# A nanobody against a cyanobacterial acetyltransferase

Consider one glutamine, its polar side chain offered by a helix beside the edge of a β-strand. This is our site, on a GNAT family N-acetyltransferase from Cyanophyceae, possibly just one domain of it. Every structure and outcome here is computed, not measured.

The target: MEETIRIRAINRQDWDRVLKGFEAQNMQQVLEVVRSDGQKAGTICESQDGKCYVNGHPETDYASLQAAATALMKGEAES

The starting nanobody, numbered sequentially: QVQLQESGGGLVQPGGSLRLSCAASGTISNIDLTGWYRQAPGKERELVASILGNGLVAYAESVEGRFTISRDNVKNTLYLQMNSLKPEDTAMYYCRDSKTQSWGQGTQVTVSS

This is the structural model for those sequences.
């Protein structure tokens, strides 16, 4: 079974407003993840060194945006 | 040595379709092809589509509903079916090996009347 999600890049000038627990200058991508029903699932980001995160959770890094998005979709960032 | 080889690009009219392929050539080990990216002149590289695992697939909002990513695990080949192409889709398209973080040389897609 395959669920399709949408990824939307967040404009760089908005990164300071959107990021929680991260410095914009340390990031190279900030992406909004949108569920198939149109609801926003959350935000993921990738630092300059290639580590990836769910926004608001700098304590847990992921090896890829793929892994961060998967964690977000499982609801780990909701707690 | 391993080289990633994109193919299938070309010049098409708006509304047309193309199918991109990405395969590794040479001695293959530990290759994991999961995503397509693109870069238009003067712009940053952007994610177009990625297989995320666990039954999840991601698309950039601008291509959702028009592009389909797929993978043939027997051939270890990644595909991108691009339908309803628009001039805004004009870019160099790259696949990425997520294991080595390597990029291919790219295949040009040009959508112009």
């Amino acid at each position: 079974m395959e669920e399709t999600i949408r990824i939307r890049a967040i404009n760089r000038q908005d990164w300071d407003r959107v990021l929680k627990g991260f410095e914009a200058q340390n990031m190279q991508q900030v992406l909004e993840v949108v569920r198939s029903d149109g609801q926003k699932a959350g935000t993921i980001c990738e630092s300059q060194d290639g580590k990836c995160y769910v926004n608001g959770h700098p304590e847990t890094d992921y090896a890829s945006l793929q892994a961060a998005a998967t964690a977000l979709m499982k609801g780990e960032a909701e707690s | 040595q391993v080289q990633l080889q994109e193919s299938g690009g070309g010049l098409v009219q708006p509304g047309g379709s193309l199918r991109l392929s990405c395969a590794a050539s040479g001695t293959i080990s530990n290759i994991d092809l999961t995503g397509w990216y693109r870069q238009a002149p003067g712009k940053e590289r952007e994610l177009v589509a990625s297989i995320l695992g666990n039954g999840l697939v991601a698309y950039a909002e601008s291509v959702e509903g028009r592009f389909t990513i797929s993978r043939d695990n027997v051939k270890n080949t990644l595909y991108l079916q691009m339908n309803s192409l628009k001039p805004e889709d004009t870019a160099m398209y790259y696949c990425r090996d997520s294991k080595t973080q390597s990029w291919g040389q790219g295949t040009q897609v040009t959508v112009s009347s």

That glutamine is the target's Q66. Next to it, binder residues 55 to 59 in CDR2 pair backbones with target E3, I5 and I7. Each round modifies the best design so far, the parent sequence. Substituted residues are always the binder's, and the residues they touch are the target's.

## Round 1: L52P, A58T, Y59F

We begin in CDR2, where L52 rests on I5, A58 on I5 and I7, and Y59 on T4. Together, these substitutions diminish predicted binding. No reliable pose emerges. Proline may distort the loop, but we cannot separate the three.

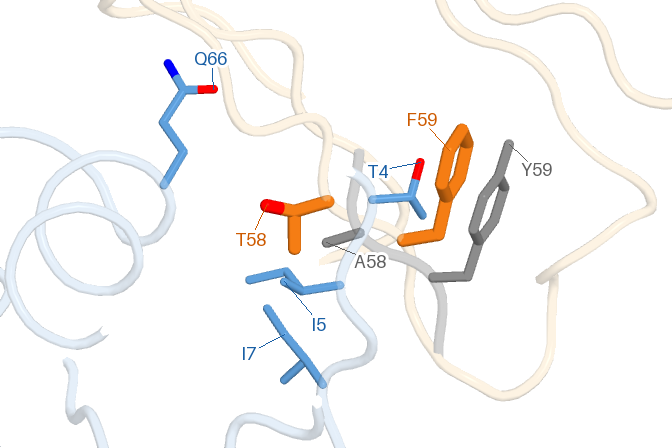
Y59F and A58T near target T4, I5, I7 and Q66, with old side chains gray, new ones orange and the target blue. In every panel, a dashed line is a polar contact in that particular model; the text counts only contacts that most of the models share.

## Round 2: T34M, I51L, L52R

T34 in CDR1 and I51 in CDR2 graze Q66, while L52 contacts I5. This set is predicted to underperform the parent sequence. Its placement is uncertain; perhaps a long, charged arginine fits poorly beside I5.

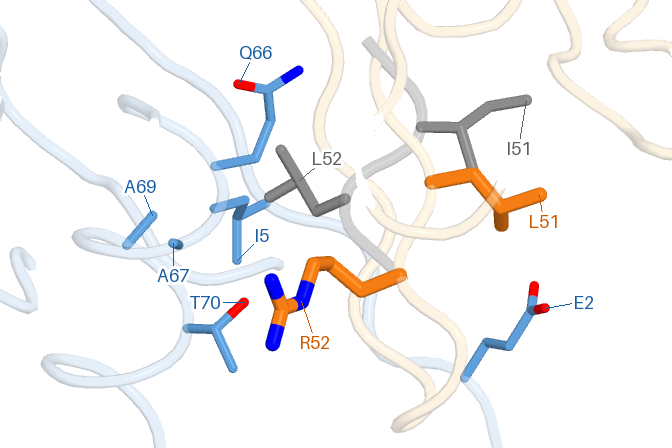
L52R and I51L with target I5, Q66 and T70.

## Round 3: L52D

Now only the leucine against I5 changes. Carrying L52D, the binder is about unchanged in predicted binding. Aspartate hydrogen-bonds to T70 and binder L56 picks up I5, which may offset the lost packing. We keep leucine.

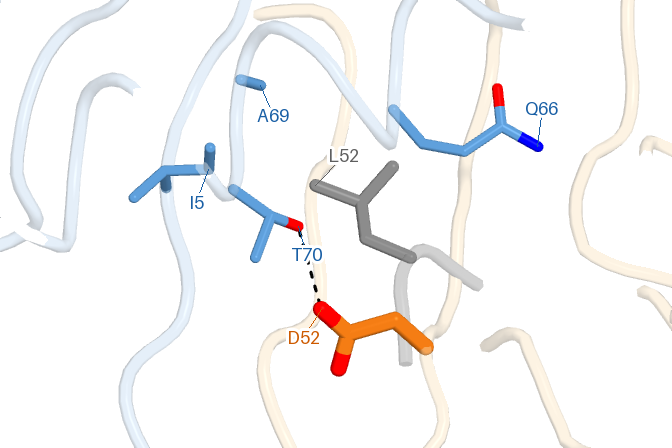
L52D among target I5, Q66, A69 and T70.

## Round 4: S98D

S98, in CDR3, has no lasting target contact. S98D is expected to make the binder superior to the parent sequence. Aspartate hydrogen-bonds to S64, just before the Q66 helix, and a negative charge often suits a helix's amino end. We carry D98 forward.

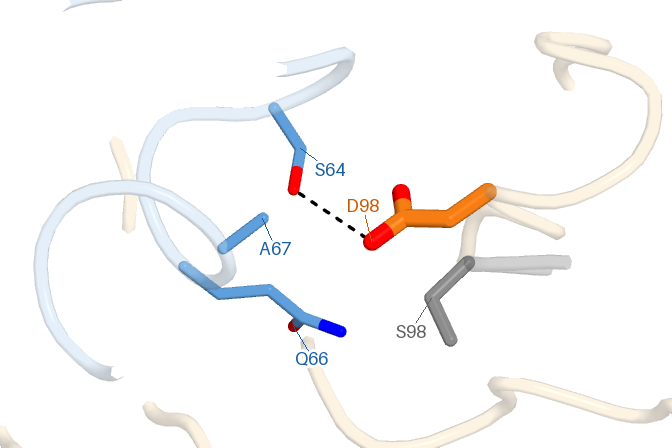
S98D near target S64, Q66 and A67, with the old binder laid onto the new pose.

## Round 5: S50Q, G55I, L56Y

S50 hydrogen-bonds to Q66, G55 pairs with E3, and L56 lies against E3 and M73. The substitutions leave the modelled hold much looser. No dependable pose remains, and since all three add bulk, crowding is plausible.

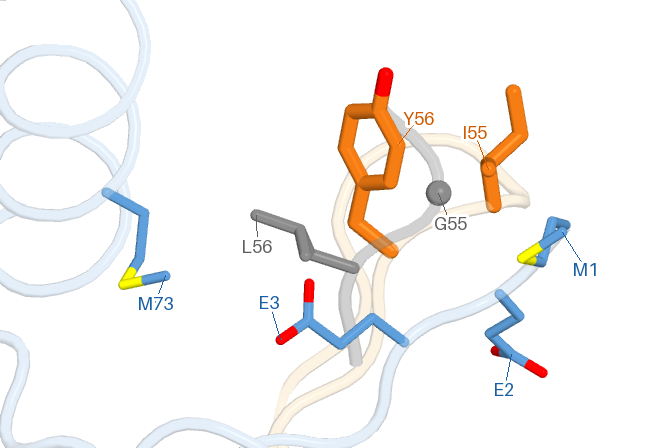
L56Y and G55I near target E3 and M73, laid onto the earlier pose.

## Round 6: Y59W

Y59 covers T4 while its backbone bonds to I5 and I7. If we introduce tryptophan, we see far looser predicted binding. The pose becomes unreliable, perhaps because the larger ring cannot fit without disturbing the strand pairing.

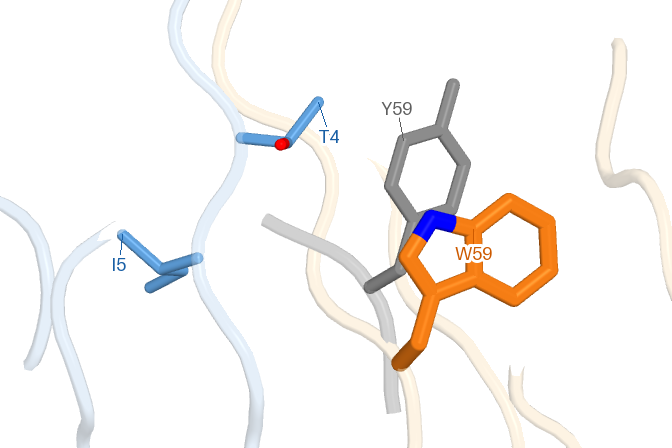
Y59W beside target T4 and I5.

## Round 7: L52I

Here we examine L52, which in the current parent touches I5, Q66 and A69. Isoleucine diminishes predicted binding. It trades those contacts for packing and a backbone hydrogen bond with T70. Shape seems to matter beyond hydrophobicity, as isoleucine branches closer to the backbone.

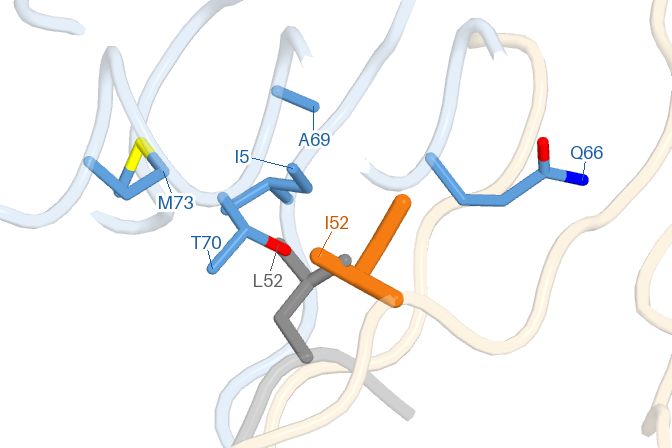
L52I among target I5, Q66, A69 and T70.

## Round 8: G35L, S50R, N54Q

The G35 backbone and S50 both hydrogen-bond to Q66, and N54 brushes K74. This set falls far below the parent sequence in the prediction. There is no trustworthy pose; leucine and arginine may fill the space Q66 needs.

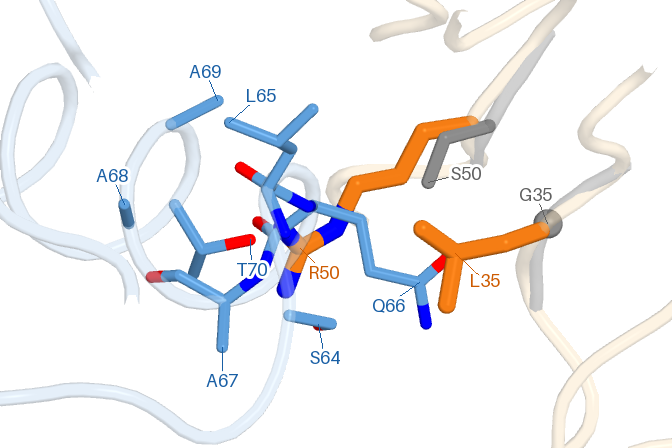
S50R and G35L near target Q66 and its neighbours, laid onto the earlier pose.

## Round 9: A58Y

A58 sets its methyl group against I5 and I7. Carrying tyrosine, the binder is greatly impaired in predicted binding. It finds no convincing pose, suggesting that a long, rigid ring does not fit here.

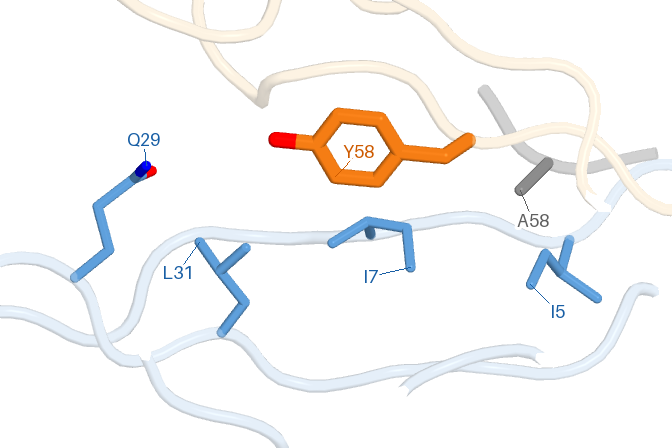
A58Y with target I5, I7, Q29 and L31.

## Round 10: L52F, D98N

L52 touches I5, Q66 and A69, and D98 bonds to S64. The pair is expected to make the binder far inferior to its parent. Without a credible pose, we cannot tell whether the added ring or the lost charge matters more.

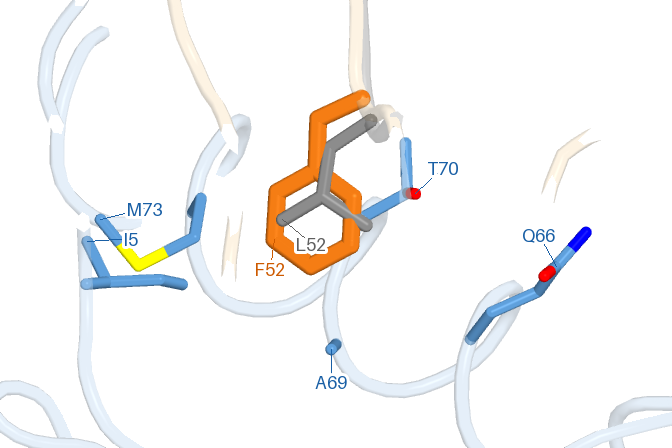
L52F near target I5, Q66 and A69, laid onto the earlier pose.

## Round 11: G55I

G55 makes a backbone bond to E3. G55I alone leaves the computed hold looser. That bond survives, but binder E61 loses its salt bridge to R8, while salt bridges to R6 and R12 appear. The contacts give no clear explanation; the loop may need glycine's flexibility.

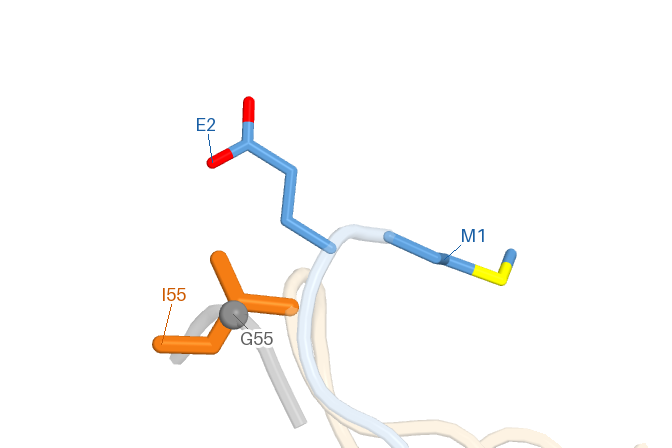
G55I beside target M1 and E2.

## Round 12: L52V, G55A, D98E

These positions contact the I5 patch, E3 and S64, respectively. If we introduce all three substitutions, predicted binding is much looser. No pose is well supported. Each change looks conservative, but together they alter reach and flexibility at three contact points.

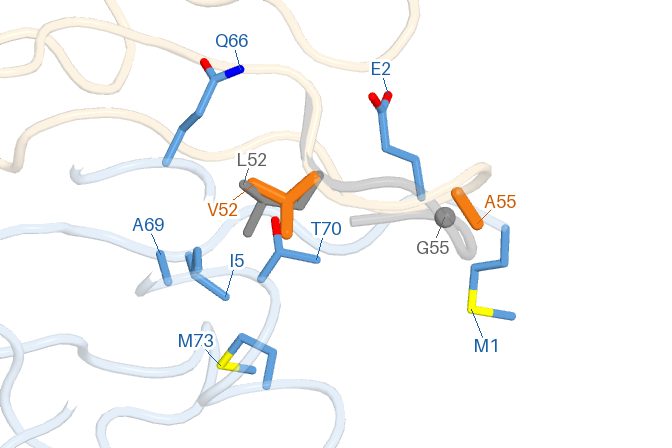
L52V and G55A near target E2, I5 and Q66, laid onto the earlier pose.

## Round 13: G55D, A58S, Y59G

Here we examine three residues lying along target E3 to I7. Predicted binding is greatly diminished, and the pose is uncertain. Losing the ring over T4, putting a hydroxyl against isoleucines and bringing a negative charge near E3 could each contribute.

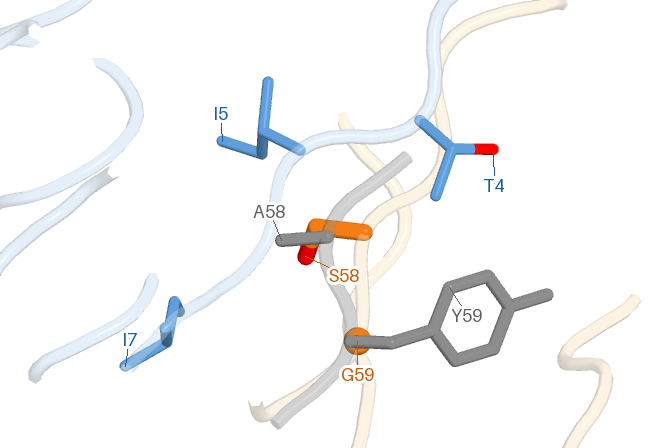
Y59G and A58S along target T4, I5 and I7, laid onto the earlier pose.

## Round 14: A58L, Y59F

Again we take A58, against I5 and I7, and Y59, over T4. This pair is predicted to outperform the parent sequence by a wide margin. The partners stay the same. Leucine plausibly fills the hydrophobic patch better than alanine, without tyrosine's rigid bulk, though this round cannot divide the credit. Both go forward.

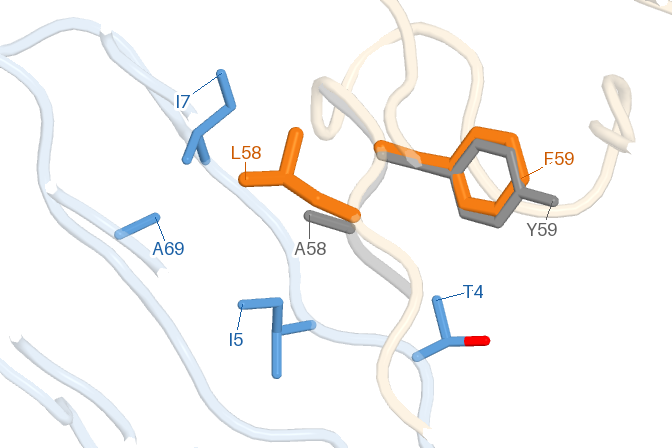
Y59F and A58L with target T4, I5, I7 and A69.

## Round 15: V57W

V57 touches E2 and T4, its backbone paired with E3 and I5. Carrying V57W, the binder improves in predicted binding. Tryptophan preserves the pairing, lies against E2 and hydrogen-bonds to it, so its broad ring and NH group may both help. We keep it.

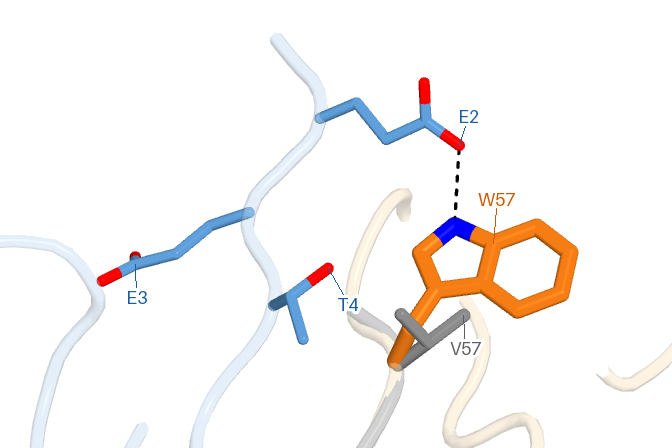
V57W beside target E2, E3 and T4.

## Round 16: T34N, F59Y

T34 only skims Q66, and F59 covers T4. These substitutions are expected to put the binder on par with its parent. N34 hydrogen-bonds to Q66 and Y59 keeps the same partners, but L52 loses I5 and W57 stops packing against E2. Gains and losses may cancel, and the parent stays.

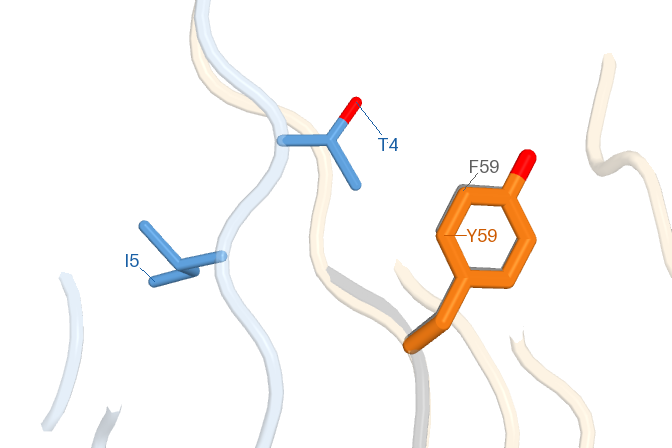
F59Y beside target T4 and I5.

## Round 17: T34N, F59Y, R96T

The same pair returns with a change at CDR3's R96, which hydrogen-bonds to the A63 backbone. The three leave the modelled hold tighter. N34 again bonds to Q66, T96 just grazes it, and W57 settles onto T4. Comparison with the previous round points to R96T, at least in this background. The contacts hardly explain it, though a shorter, neutral side chain may leave more room near Q66. All three go forward.

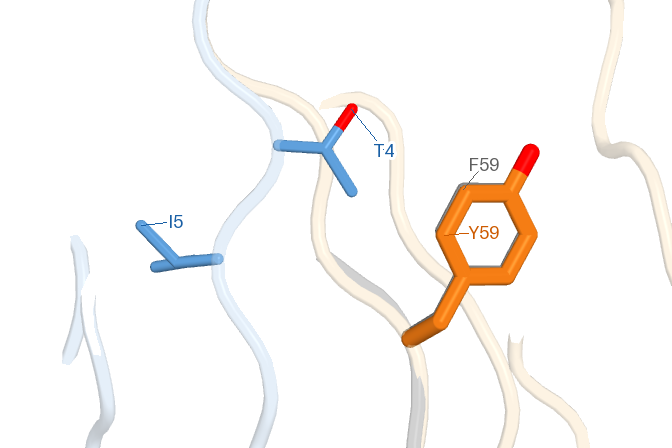
F59Y with target T4 and I5.

## Round 18: S50N

S50 now makes only glancing contact with Q66. If we introduce asparagine, we see looser predicted binding. N50 presses against Q66, but N34 loses its hydrogen bond there and W57 leaves T4. The larger residue probably displaces a better partner, so serine stays.

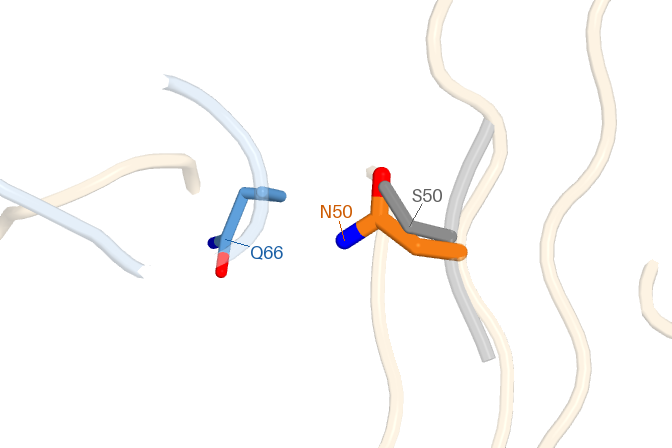
S50N beside target Q66.

## The resulting design

The best design comes from round 17 and carries T34N, V57W, A58L, R96T and S98D, with tyrosine restored at 59. Its predicted binding is far better than the start's, and its modelled interface is confident.

Its sequence: QVQLQESGGGLVQPGGSLRLSCAASGTISNIDLNGWYRQAPGKERELVASILGNGLWLYAESVEGRFTISRDNVKNTLYLQMNSLKPEDTAMYYCTDDKTQSWGQGTQVTVSS

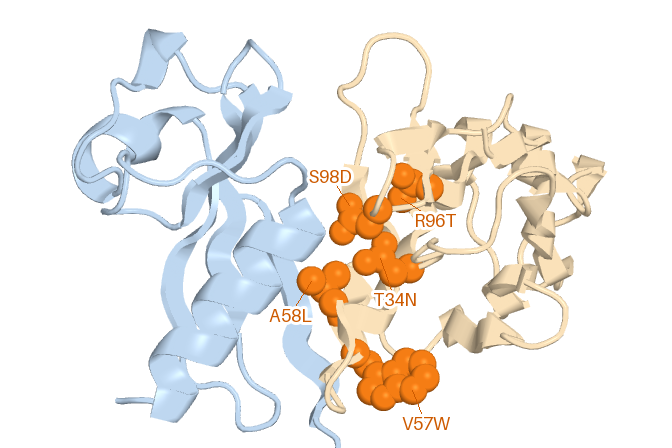
The final complex, target pale blue and binder pale orange, with side chains that differ from the start as orange spheres.

## What this target wants

Along the target's strand, the predictions favor backbone pairing with E3, I5 and I7, supported by glycine at binder position 55 and tryptophan at 57. They favor leucine at 58 against the two isoleucines, and tyrosine or phenylalanine at 59 over T4. Binder L56 covers M73, while E61 forms salt bridges with R6 and R8; neither is tested alone.

Around target Q66, they favor polar partners with room to fit: binder N34 and Y37 for hydrogen bonds, small residues at 35 and 50, and threonine at 96. Aspartate at 98 engages target S64. Position 52 keeps leucine, though aspartate does about as well early on.

The predictions argue against isoleucine at 52 or 55, tyrosine at 58, tryptophan at 59, and larger side chains at 50 that crowd Q66.